The site on Immunity protein 50 from Jiangella poses a problem of fit: how do you hold a surface made largely of prolines, alanines and small polar residues? It spreads over loops and bits of helix and strand, with a few histidines and aromatics and one aspartate. Everything here, structures and outcomes alike, is computed and has not been tested at the bench.

The target is: MTPHSYAAFPSLHDVYLEDSWVLGVFPAEHEVTFRIEAVLTAAHPHYQPPKPGEQYCYALADLQIRSTAPIDHQLSGARPAVDRSGTSDLGNIDTFRPTGPSTWELRGDWGAVTVQHPHVDLALRGTTP

The starting nanobody is: QVQLVESGGGLVQAGGSLRLSCAASGFTISDNAMWWYRQAPGKEREWVAAIDDDGSSTWYADSVKGRFTISRDNAKNTVYLQMNSLKPEDTAVYYCNVIIIDDSLEATYYWGQGTQVTVSA

A model of the two together, with the target as the first chain:
Amino acid sequence: MTPHSYAAFPSLHDVYLEDSWVLGVFPAEHEVTFRIEAVLTAAHPHYQPPKPGEQYCYALADLQIRSTAPIDHQLSGARPAVDRSGTSDLGNIDTFRPTGPSTWELRGDWGAVTVQHPHVDLALRGTTP
Amino acid sequence: QVQLVESGGGLVQAGGSLRLSCAASGFTISDNAMWWYRQAPGKEREWVAAIDDDGSSTWYADSVKGRFTISRDNAKNTVYLQMNSLKPEDTAVYYCNVIIIDDSLEATYYWGQGTQVTVSA
């Protein structure tokens, strides 16, 4: 299997973003945070068998992307303080891939983010014991 | 081409220390995050530690936190794993790894051949 390009970020080892659910997007000039239900694969240190009725191991997490350069946000229709009236139209992180030597792009139903020299961290919020 | 060569493994008593080295050639580590993995007999390969391209962030598996330290020396194009307070459970072949994104923007994994670490009770 060809590895996902974002596996090049250590914090995303054994995470599968394409099936992770985006719960919110919080942009700033030098940072974007995605609140997600992250899919953890079996080799992940915090993996637990999927709960009854779930296809994957999900963990609530903040995907934090930072850069010293301003981040380009194309967040059509999304709001910084996401209205969560019980319906999510934000989908997944459909792609997170390089588009140039030090340039990466994230895309999904929530829009697109382009970042130079990203520093990527995944902060797990509450894996169910 | 891209090559990773691990060294520094050996036999050590429990409680002892070893420092592993991973010498890289064919690319510069200053542009890449670097990983250590290990594989014990009869087990799947598992992640141990990682360091980002500029060394500002490091990550460790829970089983090694506080005992192992990953570091890099960009001038020598080398990554290290300092292993302290070694336990018999740390016995494994240790591999370093890099993921390189080529000019076609495709990712490729590169692995060294590994270095054996054996911790006796």

Numbering is sequential along each chain, not by an antibody scheme. At the outset, binder A33, W35, A50 and W59 surround target P10, while framework W47 lies against target H13 and P45. In CDR3, I99 and Y109 cover the target's N-terminal stretch, and I101 and L105 reach its strands around P98.

The first candidate carries D53S, at a CDR2 aspartate that only grazes target H119. When assessed, it is predicted to underperform the starting design. No reliable pose emerges, and so faint a contact does not explain the loss. D53 stays.

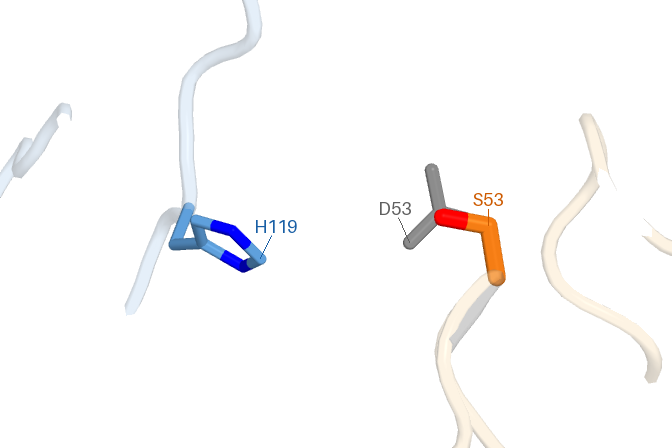
D53S laid onto the earlier pose, with the old side chain gray, the new one orange and target H119 blue. These views use one predicted model apiece and draw its polar contacts as dashes; only those that persist from model to model count as bonds in the text.

E106Y replaces a CDR3 glutamate that has no lasting contact with the target. Once it is made, the binder is expected to grip more loosely than the starting design. The complex cannot be modelled with confidence, so there is no sign that the added ring finds a partner.

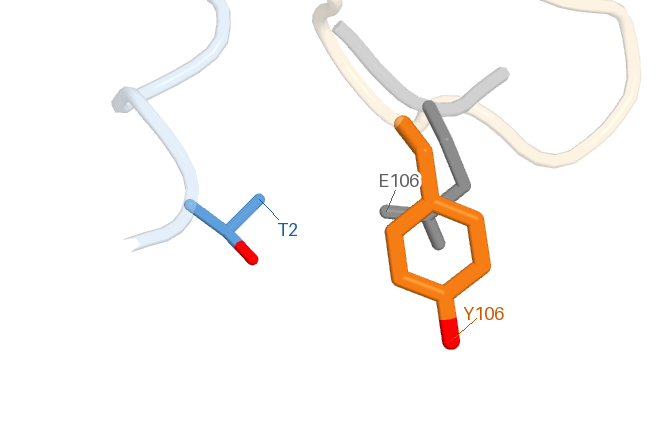
E106Y superposed on the earlier pose, with target T2.

E106G removes that same unengaged side chain altogether. This variant behaves as a compromised binder in the prediction, again with an uncertain pose. Since both a large residue and the smallest lose, the glutamate may matter through its charge or its influence on loop shape, and it is kept.

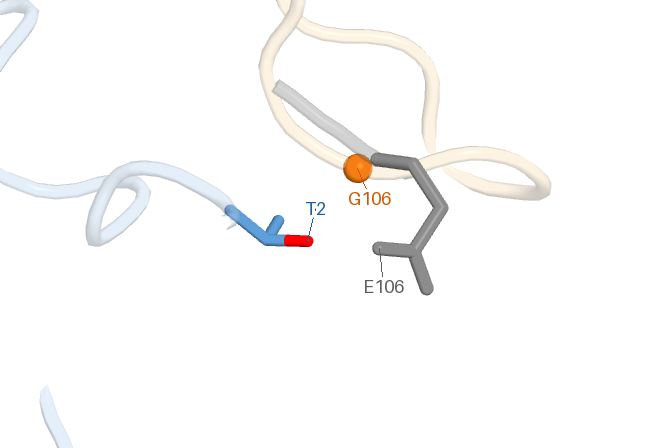
E106G laid onto the earlier pose, with target T2.

A33L enlarges the CDR1 alanine that sits against target P10. Assessed against the starting design, it underperforms in the model. There is no trustworthy pose to inspect, but I suspect that leucine overfills a space already shared with two binder tryptophans.

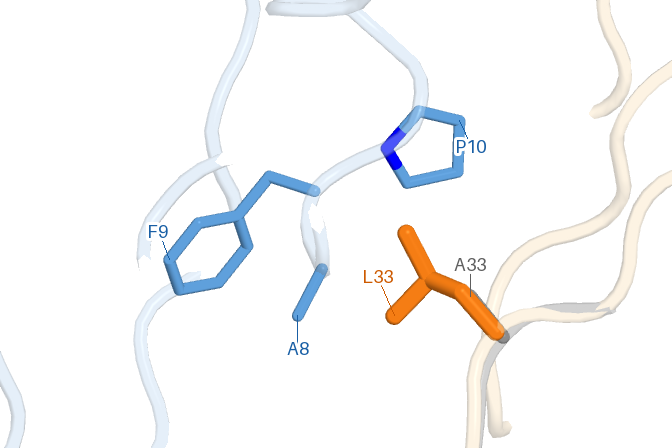
A33L superposed on the earlier pose, with target A8, F9 and P10.

W59D puts an aspartate where a CDR2 indole covers target P10 and S11. With this change, the predicted grip is looser than the starting design's, and the binder's placement is doubtful. Aromatic faces pair well with proline rings, so the likely cost is trading that surface for a short carboxylate that prefers water.

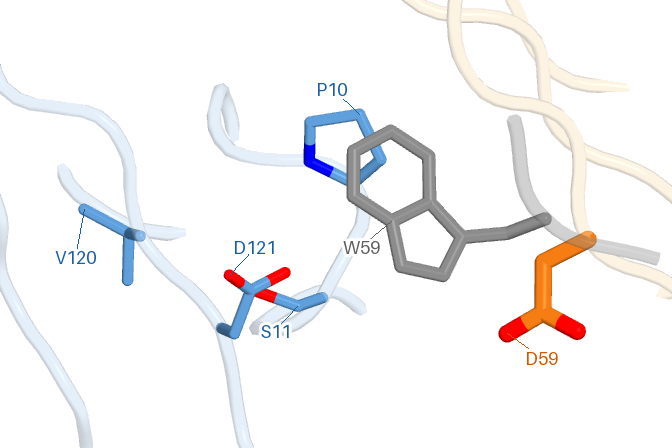
W59D, with target P10, S11, V120 and D121.

I101T alters the CDR3 isoleucine resting on target P98 and W104. The variant comes out as a weaker predicted binder, with no well-defined pose. Threonine keeps the branching but is shorter and polar, which probably suits those two rings less well.

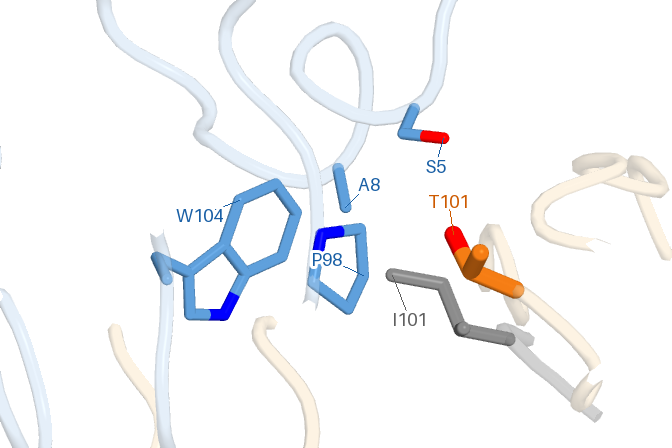
I101T, with target S5, A8, P98 and W104.

A107R brings a long, charged side chain to a CDR3 position that brushes target T2, P3 and S5. On assessment, it is predicted to underperform the starting design, which remains the best design so far. The pose is unresolved, though one plausible reading is that a bulky residue fits poorly beside the target's N terminus.

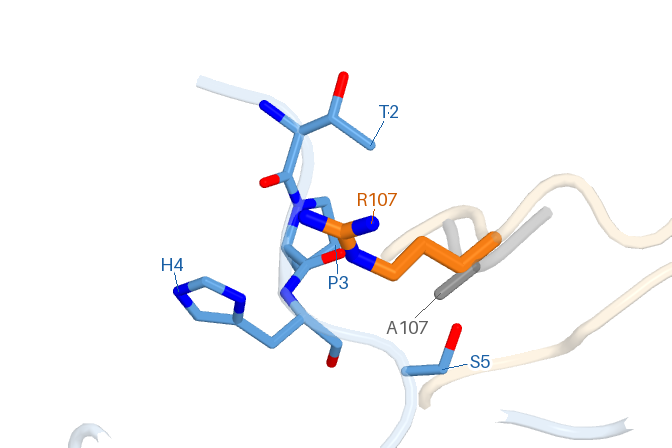
A107R laid onto the earlier pose, with target T2, P3, H4 and S5.

Y109R replaces the CDR3 tyrosine lying on target P3. Once it is made, the binder is predicted to grip more tightly than the starting design, and the change is carried forward. The arginine only skims target P3 and A7, but binder I99 now reaches P3. Perhaps a flexible chain in place of the rigid ring lets the loop settle closer; no salt bridge appears to account for the gain.

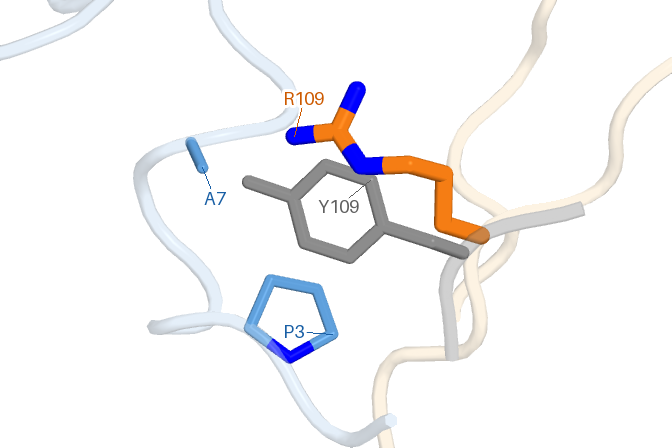
Y109R, with target P3 and A7.

On that background, D54Q changes another CDR2 aspartate in glancing contact with target H119. The variant behaves as a severely compromised binder in the calculation and has no dependable pose. The contacts do not explain so large a loss. Aspartates often stabilize tight turns, so the damage may lie within CDR2 itself.

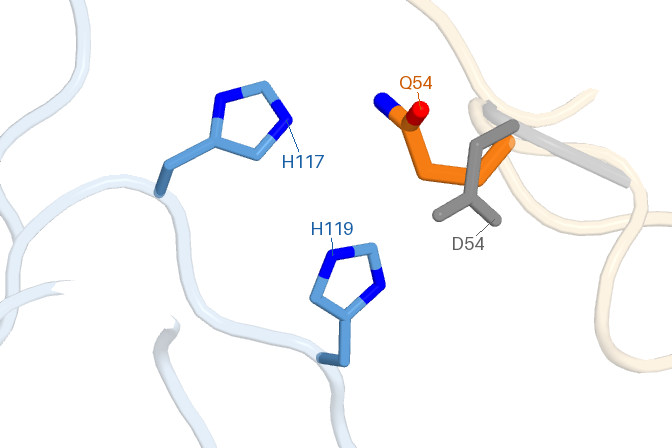
D54Q superposed on the earlier pose, with target H117 and H119.

I99T shortens the CDR3 isoleucine that now spans target P3, A7 and A8. Assessed against the best design so far, it is predicted to underperform. Threonine holds on to A8 alone, which suggests that this patch needs isoleucine's extra nonpolar reach.

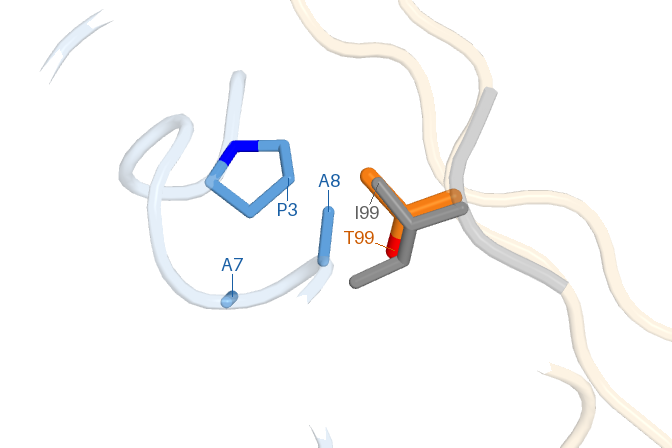
I99T, with target P3, A7 and A8.

A33Y returns to the binder alanine on target P10, this time with an aromatic ring. With it in place, the expected grip is far looser than that of the best design so far. No convincing pose is found, but the result fits the crowding inferred for leucine, made worse by a larger, stiffer side chain.

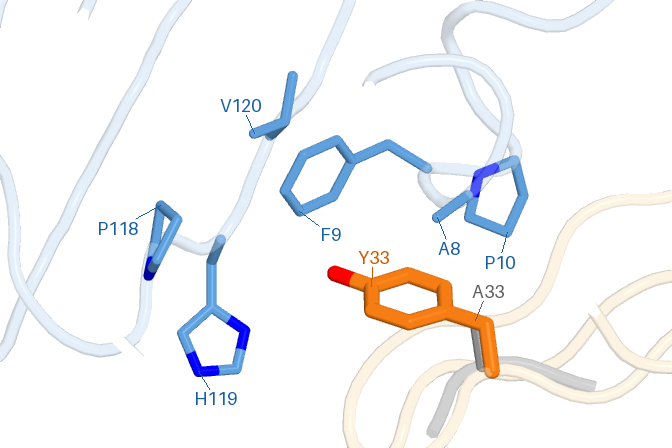
A33Y, with target A8, F9, P10, P118, H119 and V120.

A107L adds nonpolar bulk to the CDR3 alanine, which on this background sits against target S5. The variant is modelled as a poorer binder. Leucine still meets S5 and gains no new partner, while binder I99 loses target P3. As with arginine here, size is the likely trouble, perhaps because it nudges the loop away.

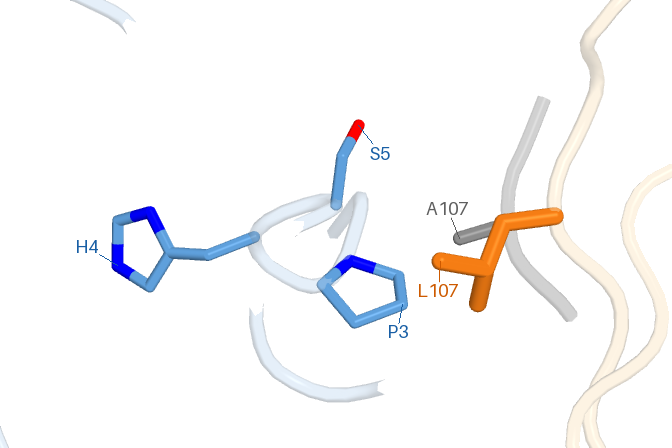
A107L, with target P3, H4 and S5.

L105Y changes the CDR3 leucine lying along target P98, T99 and G100. When assessed, it is predicted to outperform the best design so far, so it joins Y109R. The tyrosine covers P98 and G100, and a flat ring plausibly suits a strand where glycine leaves the backbone exposed. Elsewhere, binder Y37 gains packing and a hydrogen bond with target D14, binder W35 picks up target A7, and binder I101 loses target P98. Some of the benefit may therefore come from a broader reseating of the nanobody.

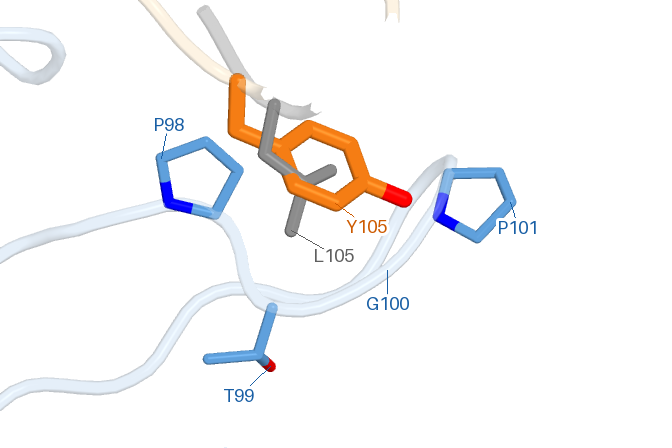
L105Y, with target P98, T99, G100 and P101.

A33V is a more modest enlargement of the binder alanine against target P10. Once it is made, the binder is expected to grip about as tightly as the best design so far, and alanine is retained. Valine keeps the P10 contact while other residues shift: binder W35 trades target A7 for F9 and H13, binder W59 loses target S11, and binder I101 loses target A8. There seems to be room for valine, but nothing to gain overall.

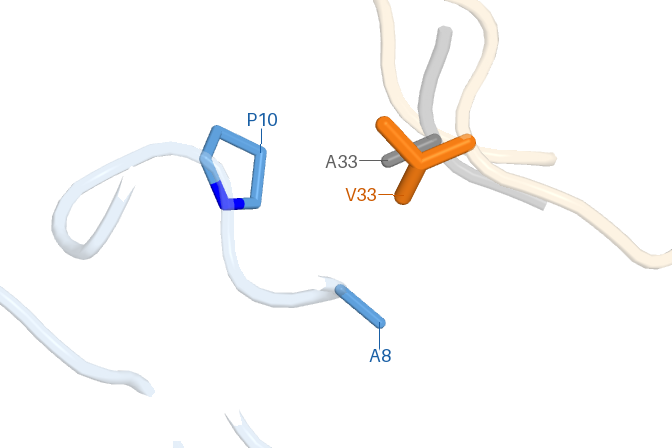
A33V, with target A8 and P10.

W35F trims the CDR1 tryptophan that contacts target A7, A8 and P10. This variant behaves as a greatly improved binder in the prediction and is carried forward. Phenylalanine keeps only P10. Binder W59 loses target S11, binder I101 loses target A8, and a hydrogen bond from binder D62 to target H46 disappears. These losses cannot explain the gain; my guess is that the smaller ring lets the proline seat with less strain.

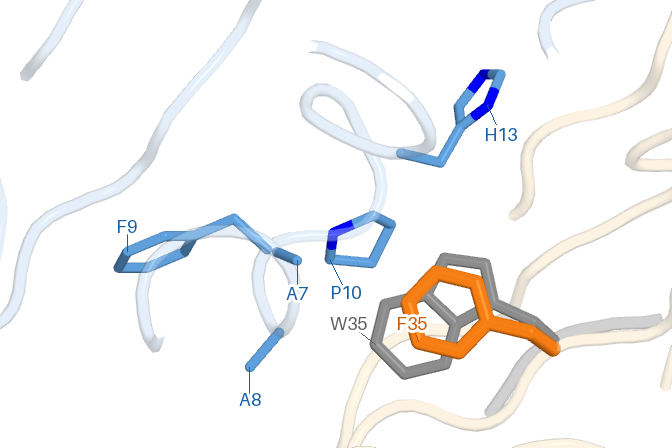
W35F, with target A7, A8, F9, P10 and H13.

I51V removes one carbon from a CDR2 residue that scarcely reaches target P10. On assessment, its predicted performance matches the best design so far, and isoleucine stays. Valine is just as marginal a contact, which is probably why so conservative a change makes little difference.

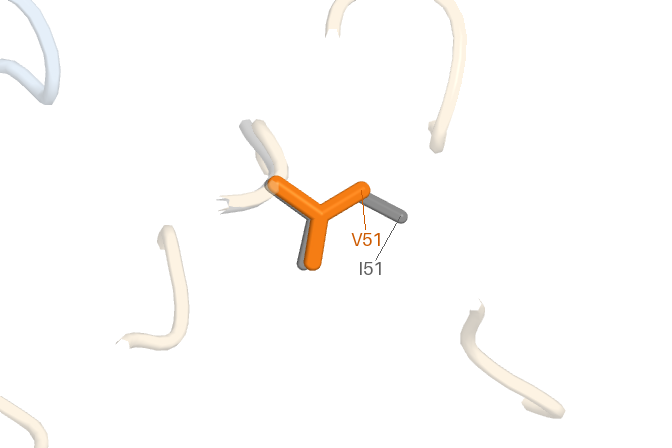
I51V, with no target residue close enough to draw.

The best design overall is W35F+L105Y+Y109R, predicted to bind far better than the start, with a confidently modelled interface.

Its sequence is: QVQLVESGGGLVQAGGSLRLSCAASGFTISDNAMFWYRQAPGKEREWVAAIDDDGSSTWYADSVKGRFTISRDNAKNTVYLQMNSLKPEDTAVYYCNVIIIDDSYEATRYWGQGTQVTVSA

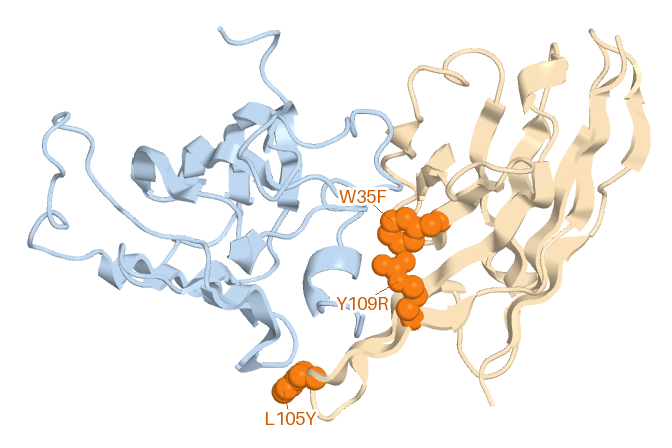
The final complex, with the target pale blue, the binder pale orange and the side chains of W35F+L105Y+Y109R as orange spheres.

What the predictions favor against this target is a snug, nonpolar cradle for its P10, built from binder A33, F35, A50 and W59. Position 33 should be small, alanine or valine; 35 does better as phenylalanine than as tryptophan; and 59 should keep its aromatic face. The framework extends the interface, with W47 on target H13 and P45 and bonded backbone to backbone with target A43, and Y37 hydrogen-bonded to target D14, though no candidate changes either residue.

In CDR3, the predictions favor isoleucine at 99 over target A7 and A8, isoleucine at 101 against target S5 and W104, tyrosine at 105 along target P98 to G100, alanine at 107 beside target S5, and arginine at 109 by target P3. They argue against bulk at binder positions 33 and 107, against shorter, polar residues at 59, 99 and 101, and against treating the binder's acidic D53, D54 and E106 as free to change merely because they make little contact.